# Reading a nanobody interface through its mutations

The starting design is a 118-residue nanobody, a single antibody domain, and it has no confident predicted pose on its target, bacterial 6-carboxy-5,6,7,8-tetrahydropterin synthase. Every structure and binding outcome here is computed, not measured.

Target: MFEIKVIKYFKASHGLYNFQGEDEPIHEHHWRMEVVVTSEEVDVSGCAIDFHEVDQAIAEVIRPYEGKAFNDVEPFIEISPSAELIAKHFYNRLAPAFNKQHTALLSVTICEDDYHRATYFT

Starting binder: EVQLQASGGGLVQPGGSLRLSCAASGITVSDADMSWYRQAPGKQREVVATIFTSGYIIYQDSVEGRFTISRDMAKNTVYLQMNSLKPEDTAVYFCNAFSYDGSGRYYWGQGTQVTVSS

The two are predicted to dock like this:
């Protein structure tokens, strides 16, 4: 069993809904996304996954939010864009790309900064 | 209102071909991530193919090389060309959209039955 971690950075803003009784002002983070994929096997070159394909899938799910407020793009028009719920959303968007016969999406981590992160896994 | 109308299913012999169509209204197919899912009896729904808004495509391993997802902007329609069909491809096939603009949520079409049998 192999574990592969891929890291992607992107800029987006957010504000939590109903935080201590009112909506947070919109503010920007330089988000770090960590995607962990497991694989049972390697190919003839010894590679467990194709990093280009993983990078492309990650880029596609981030692209609608990059440079925007999460609050302006579904599902976060209605759902509060906490790191936890952002991680859950990205996990669900990525799972179809990696949940296959010999590979699985293990987790998605969303870091607001160097010290604050949330991980979603099933 | 977003609507996805899937069609083109049927009964076919092993090795045969079918083309599924998903006609969309209420969204533009190039502004959404468009997917085909399938669900065999007693099994969970699984993704078959996804075409992202950029045109980047991902296939499930079991169908790669046999199935082709495409979209026709003029008809606002997504296709799944299924070649070299096998009995294990028997399932109800569903069209799905995830729209990022204005109504960014999952939309599901009605299923269309594909049966591959001698």
């Amino acid at each position: 069993m192999f574990e592969i971690k891929v890291i992607k950075y992107f800029k987006a803003s957010h504000g939590l809904y109903n935080f201590q009784g009112e909506d947070e002002p919109i503010h920007e983070h330089h988000w770090r996304m960590e995607v962990v994929v497991t694989s049972e096997e390697v190919d003839v070159s010894g590679c467990a996954i194709d990093f280009h394909e993983v990078d492309q899938a990650i880029a596609e799910v981030i692209r609608p939010y990059e440079g925007k407020a999460f609050n302006d793009v579904e599902p976060f028009i209605e759902i509060s864009p906490s790191a936890e719920l952002i991680a859950k959303h990205f996990y669900n968007r990525l799972a179809p790309a990696f949940n296959k016969q010999h590979t699985a999406l293990l987790s998605v981590t969303i870091c607001e900064d160097d010290y604050h992160r949330a991980t979603y896994f099933t | 209102e977003v609507q996805l109308q899937a069609s083109g299913g049927g009964l076919v012999q092993p090795g045969g071909s079918l083309r599924l169509s998903c006609a969309a209204s209420g969204i533009t197919v190039s502004d959404a991530d468009m997917s085909w899912y399938r669900q065999a009896p007693g099994k969970q729904r699984e993704v078959v193919a996804t075409i992202f808004t950029s045109g980047y495509i991902i296939y499930q391993d079991s169908v790669e090389g046999r199935f082709t997802i495409s979209r026709d902007m003029a008809k606002n329609t997504v296709y799944l060309q299924m070649n070299s069909l096998k009995p294990e491809d028997t399932a109800v096939y569903f069209c799905n959209a995830f729209s990022y603009d204005g109504s960014g949520r999952y939309y599901w079409g009605q299923g269309t039955q594909v049966t591959v049998s001698s």

Residues are numbered sequentially along each chain, not by an antibody scheme. Each round mutates the best design so far, the template, and is compared with it.

## The CDR2 and CDR3 loops

Q: Consider Y59L+R105K. Does it raise, lower or preserve binding?

A: It lowers predicted binding. A CDR2 ring becomes a branched aliphatic chain, and a CDR3 position keeps its positive charge in a different form. Neither design docks convincingly, so contacts cannot explain the drop.

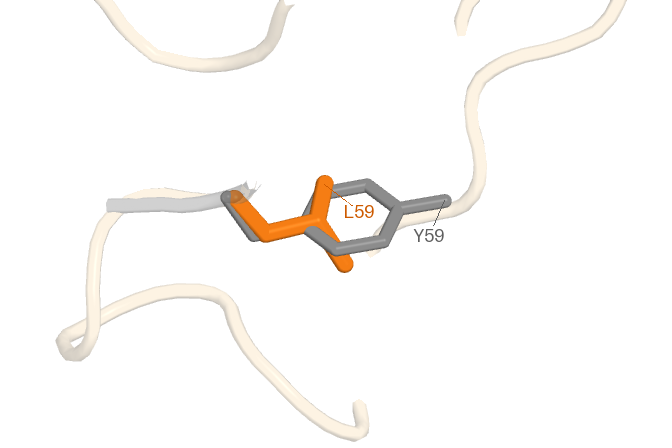
Y59L, with no target residue close enough to draw; close-ups show old side chains in gray, new ones in orange and target residues in blue. Here and below, any dashes link polar atoms that lie close in one sampled model; only those that persist from model to model count as bonds in the text.

Q: Does the F52Q variant retain less affinity than the template?

A: Yes, it is predicted to retain less. A hydrophobic CDR2 ring gives way to a polar amide, and the binder's placement remains uncertain.

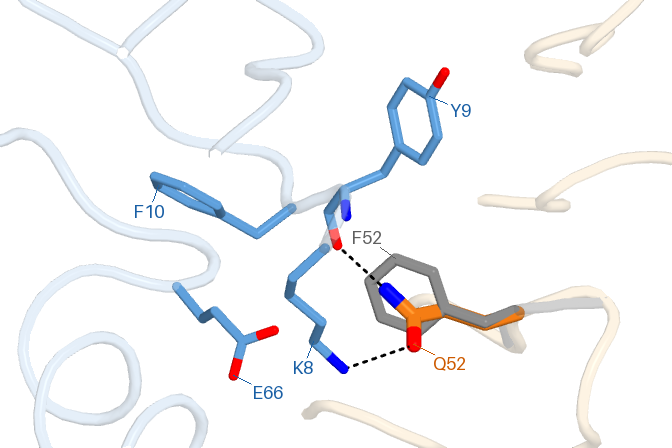
F52Q with target K8, Y9, F10 and E66, the old binder overlaid on the new pose.

Q: How does I58V affect affinity?

A: Computed affinity decreases. This CDR2 side chain loses just one carbon, but without a reliable pose we cannot say what it touches.

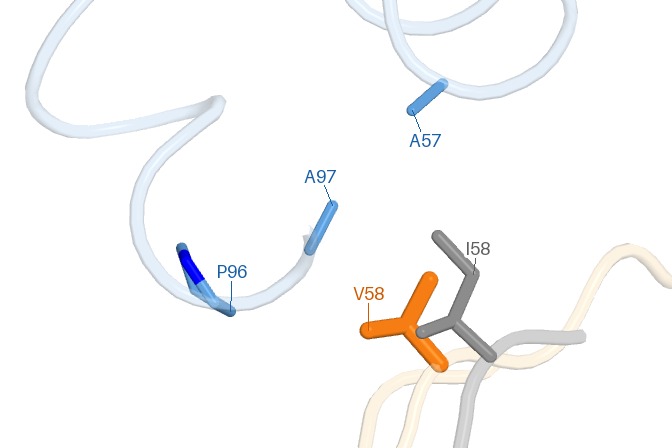
I58V with target A57, P96 and A97.

Q: What is the expected affinity change for S54E?

A: A decrease. A longer, negative side chain replaces a small hydroxyl in CDR2, and the binder still finds no definite site.

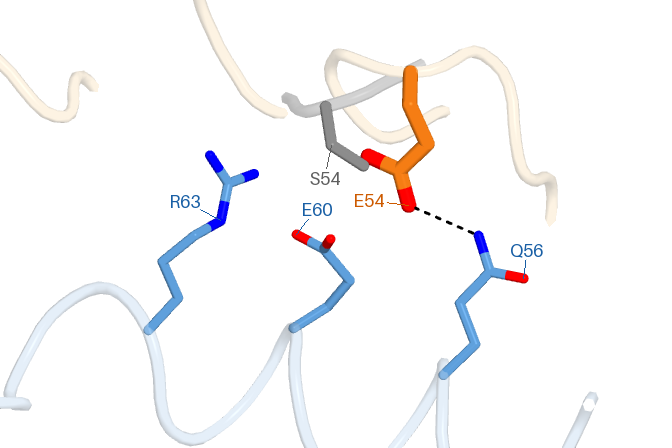
S54E with target Q56, E60 and R63.

## Aromatic positions and their neighbors

Q: Would F52N+S103K hurt how this binder sticks?

A: Yes, it is predicted to hurt. CDR2 trades a ring for a short amide while CDR3 gains a positive charge. There are no trustworthy contacts to interpret.

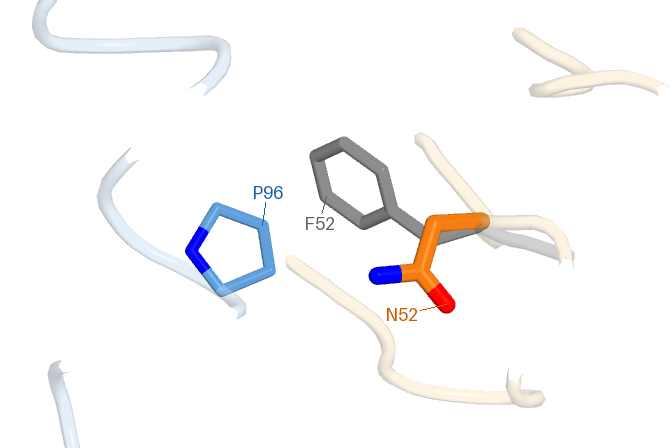
F52N with target P96, the old binder overlaid on the new pose.

Q: Does Y56L raise binding?

A: It doesn't; predicted binding falls. Leucine offers hydrophobic surface in CDR2 without tyrosine's flat ring or hydroxyl, and the pose stays unresolved.

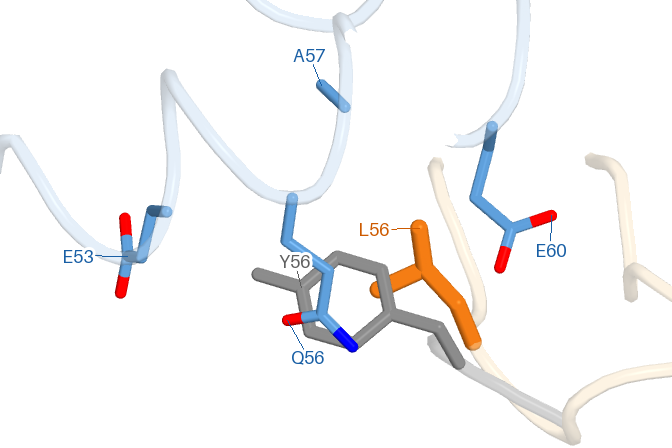
Y56L with target E53, Q56, A57 and E60.

Q: Consider G104I+Y106F. Does binding rise, fall or hold?

A: It falls in the prediction. CDR3 swaps a flexible glycine for a bulky residue and loses a hydroxyl nearby. Again, no dependable pose shows why.

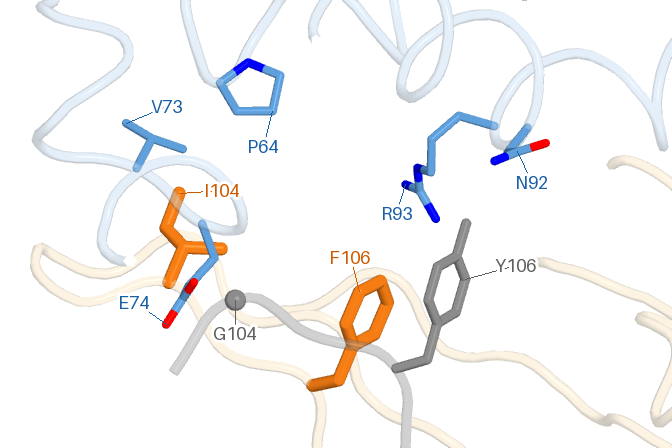
G104I+Y106F with target P64, V73, E74, N92 and R93.

Q: Does F52I+Y59F leave less affinity than the template has?

A: Yes, less is expected. Both new CDR2 residues are hydrophobic, yet the binder remains unplaced. The starting design is still the template.

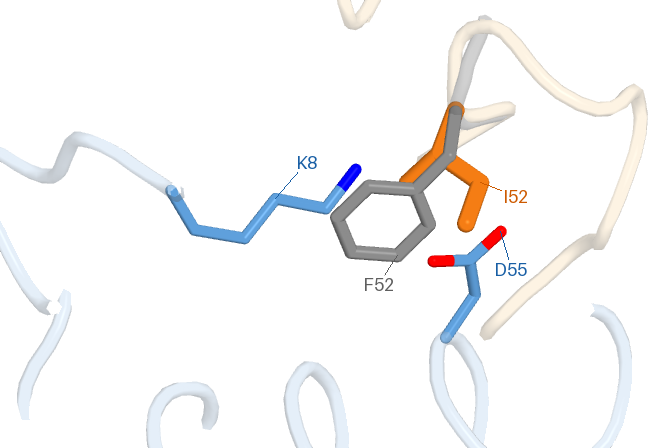
F52I with target K8 and D55, the old binder overlaid on the new pose.

Q: What does T53I+Y56F do to affinity?

A: Predicted affinity increases greatly, and this variant becomes the template. A confident pose appears for the first time. Binder F56 rests against target Q56, A57 and E60 on a helix, while binder I53 only grazes target R63.

Both CDR2 mutations remove a hydroxyl. A plain ring plausibly suits the methyl of target A57 and the carbon stems of its polar neighbors, but the two mutations arrive together, so neither can claim the gain alone.

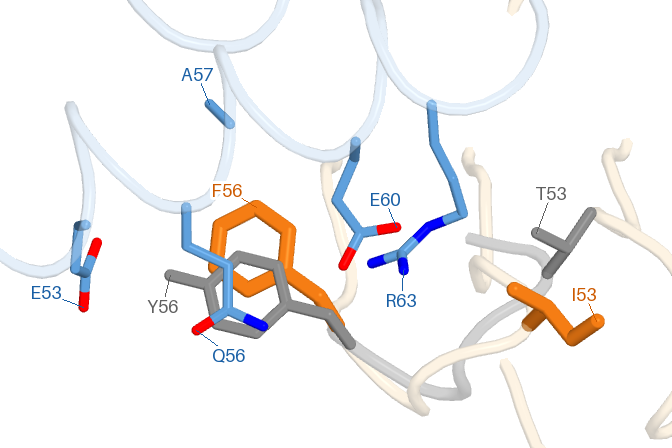
T53I+Y56F with target E53, Q56, A57, E60 and R63.

Q: What affinity change is expected for F52Y+Y100N?

A: None to speak of, so the template stays. Binder residue 52 lies against target E60 with either ring. In CDR3, Y100 packs against target R63 and P64, whereas N100 keeps P64, hydrogen-bonds to R63 and makes a backbone hydrogen bond to target K68. Binder D33 also gains a salt bridge with R63.

The new polar contacts may only repay the lost ring packing and the cost of shedding water.

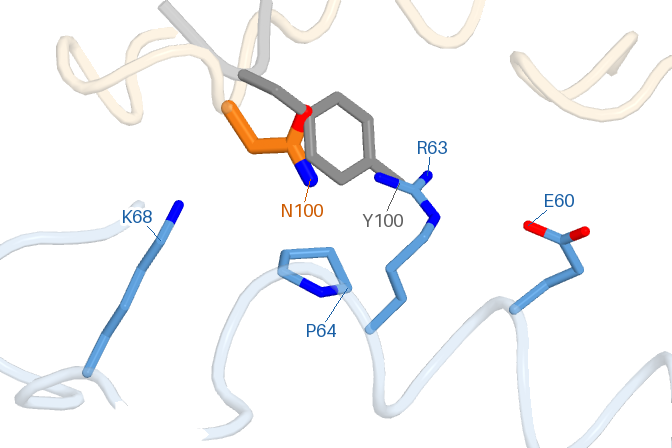
Y100N with target E60, R63, P64 and K68.

## The target surface from E60 to E74

Q: Would F98L+Y100V weaken the binder's grip?

A: No, it is predicted to help, and both CDR3 mutations join the template. Binder L98 keeps the contact with target P64 but gives up the one F98 makes with target V73. V100 also keeps P64, loses target R63 and gains a backbone hydrogen bond to target K68. Elsewhere, binder D33 and D101 form salt bridges with R63 and K68, respectively, and binder I53 now packs against R63.

Compact hydrophobic side chains may cover the proline while letting the loop settle closer, though the two mutations' shares cannot be separated.

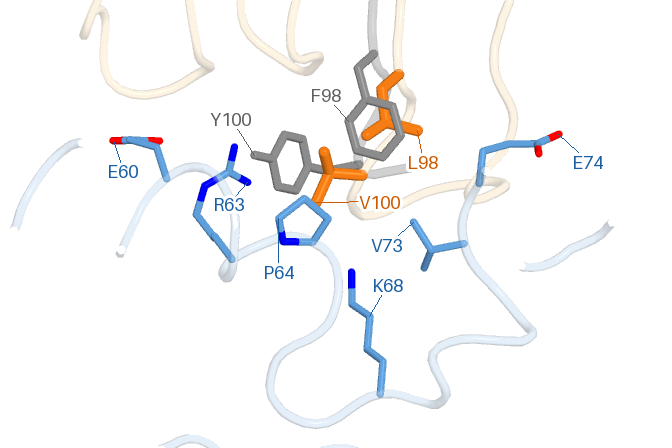
F98L+Y100V with target E60, R63, P64, K68, V73 and E74.

Q: Does T50Y+S54D raise binding?

A: No, predicted binding drops sharply and the confident pose disappears. In the template's CDR2, T50 just brushes target R93, and S54 hydrogen-bonds to target E60. Aspartate would put a negative charge beside that glutamate, which fits the earlier decline with S54E. The much larger tyrosine could also crowd the interface.

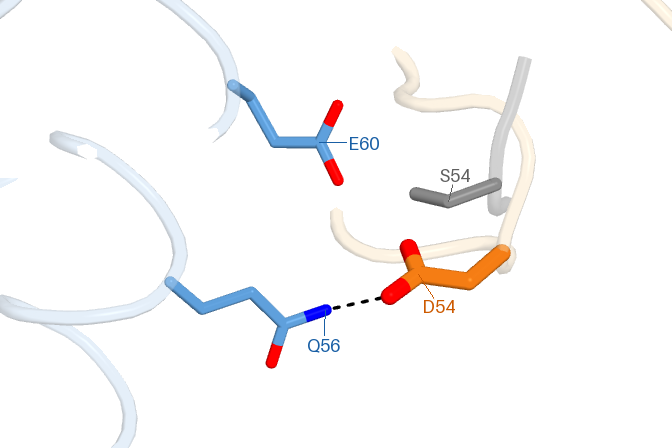
S54D with target Q56 and E60.

Q: Consider G104V+Y106R. Is binding raised, lowered or preserved?

A: Predicted binding is much lower, and the binder no longer has a clear placement. In the template, G104 makes a backbone-to-backbone hydrogen bond with target E74, and Y106 lies against the same residue.

Arginine might seem a natural partner for glutamate, but a branched residue at 104 may distort the loop that brings them together. The decline with G104I+Y106F fits that idea, although neither round isolates the glycine.

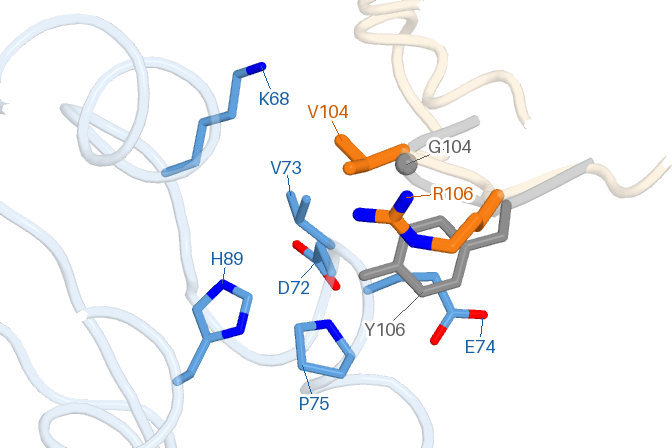
G104V+Y106R with target K68, D72, V73, E74, P75 and H89, the variant overlaid on the earlier pose.

## Side-chain packing in CDR2 and CDR3

Q: Does the F56L variant retain less affinity than the template?

A: Yes, far less, by prediction. Leucine still touches target Q56 and E60 but loses A57. Binder I53 also stops packing against target R63, and binder D33 ends up near the like-charged target E60. Hydrophobicity alone seems insufficient here, as Y56L also suggests: the ring's reach and shape probably matter.

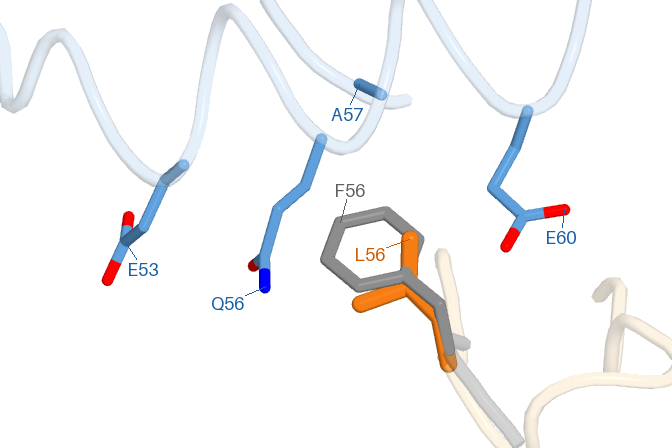
F56L with target E53, Q56, A57 and E60.

Q: How does L98Y+V100I affect affinity?

A: Computed affinity decreases steeply, and the binder takes a different pose. Both positions leave target P64, and the backbone bond to target K68 goes. Binder Y98 instead hydrogen-bonds to target H89 and packs against H89, N92 and R93, while binder I100 touches H89 and R93.

The new contacts apparently make a poorer interface overall. Bulk alone is an incomplete explanation, since an earlier template docks with rings at both positions.

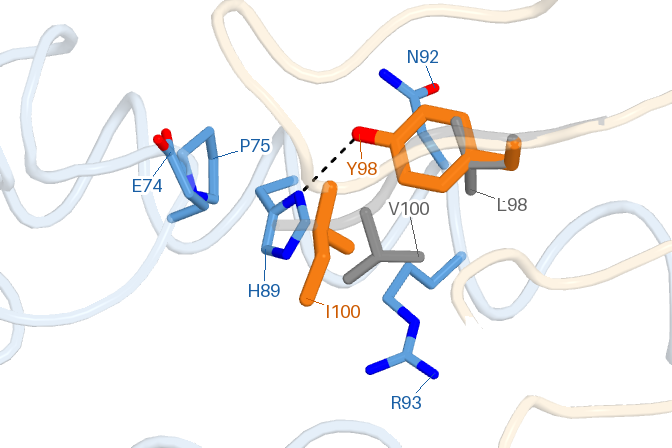
L98Y+V100I with target E74, P75, H89, N92 and R93, the old binder overlaid on the new pose.

Q: What is the expected affinity change for F56W?

A: A decrease, though milder than with leucine. Tryptophan likewise keeps target Q56 and E60 but loses A57, and the packing between binder I53 and target R63 goes too. With a smaller and a larger side chain both missing A57, phenylalanine appears to have the best-fitting shape.

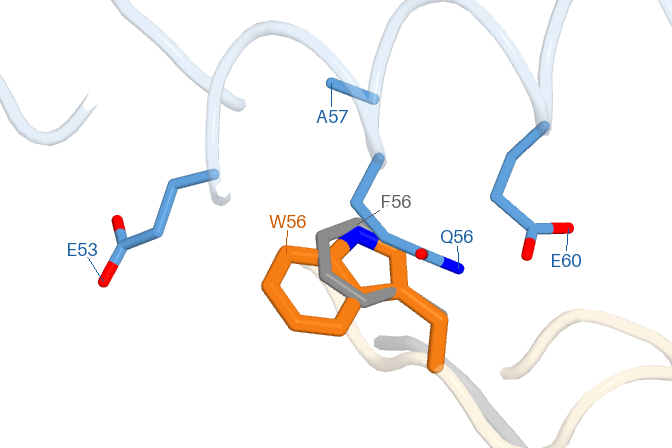
F56W with target E53, Q56, A57 and E60.

Q: Would Y106L hurt binding?

A: No, it should help according to the prediction, and it enters the template. Leucine packs against target E74 just as tyrosine does. Binder V47, in the framework, gains a contact with target P96, while target R63 loses its salt bridge with binder D33 and its packing with binder I53.

The smaller side chain may let the binder shift slightly, though the contacts do not fully explain the gain. Those two R63 interactions appear dispensable.

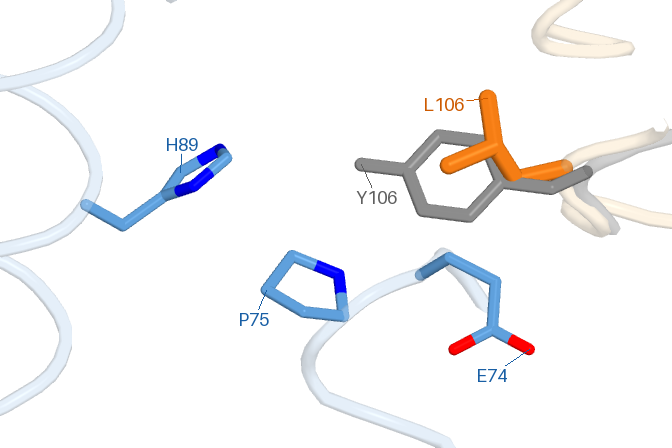
Y106L with target E74, P75 and H89.

Q: Does F52R+F56L raise binding?

A: It doesn't; predicted binding falls a long way, and no convincing pose survives. The template's F52 covers target E60 and V61, and its F56 covers target Q56, A57 and E60. Arginine could in principle pair with E60, but this variant removes both rings from the helix. F56L is already very costly alone, so the arginine's share is unknown.

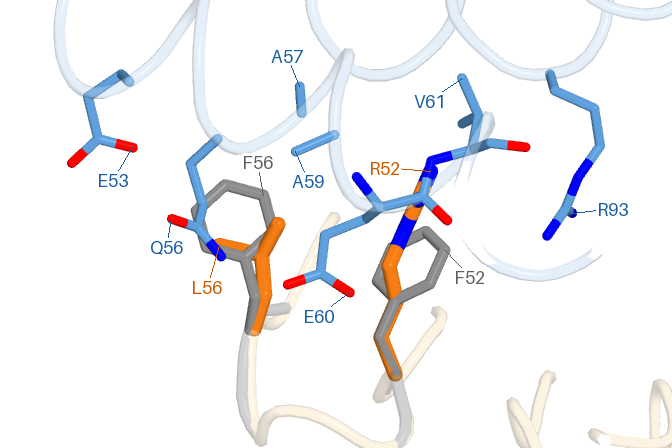
F52R+F56L with target E53, Q56, A57, A59, E60, V61 and R93, the variant overlaid on the earlier pose.

## What this target wants

The best design carries T53I+Y56F+F98L+Y100V+Y106L. It has a confident modelled interface and far stronger predicted binding than the start.

Final binder: EVQLQASGGGLVQPGGSLRLSCAASGITVSDADMSWYRQAPGKQREVVATIFISGFIIYQDSVEGRFTISRDMAKNTVYLQMNSLKPEDTAVYFCNALSVDGSGRLYWGQGTQVTVSS

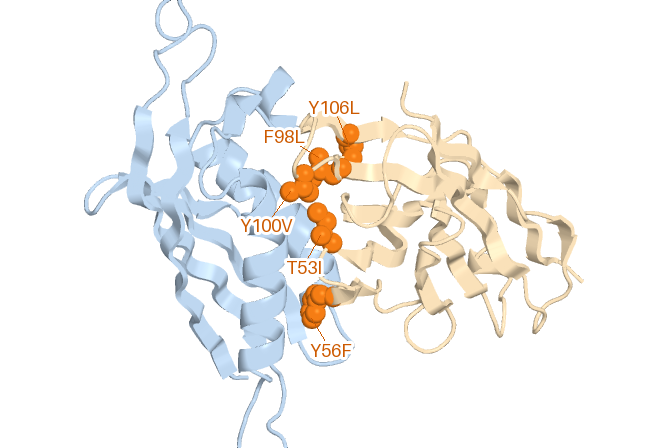
The final complex, with the target in pale blue, the binder in pale orange and side chains that differ from the start as orange spheres.

In CDR2, the predictions favor two rings against the target helix that runs through Q56 to V61. Phenylalanine is the best residue tried at binder position 56, where it reaches target A57. Position 52 carries phenylalanine and may tolerate tyrosine. Small, neutral S54 hydrogen-bonds to target E60, and hydrophobic I58 packs against target P96 and A97.

In CDR3, they favor compact hydrophobic residues: the L98 and V100 pair on target P64, and L106 on target E74. Backbone hydrogen bonds link binder V100 to target K68 and binder G104 to target E74. Complementary charges flank this packing, with binder D101 pairing with K68, and binder R105 pairing with E74 while touching target I77.

The framework extends the interface, though no round mutates it. Binder V47 meets target P96, and target K100 receives packing from binder D61 and a salt bridge from binder E64, along with a backbone hydrogen bond from Y59 in CDR2.

The predictions argue against leucine or tryptophan at binder position 56, an acid at 54, and tyrosine at 98 combined with isoleucine at 100. Less certainly, they discourage branched residues at 104 and removing the ring at 52. Overall, they favor well-fitted hydrophobic side chains bordered by hydrogen bonds and opposite charges.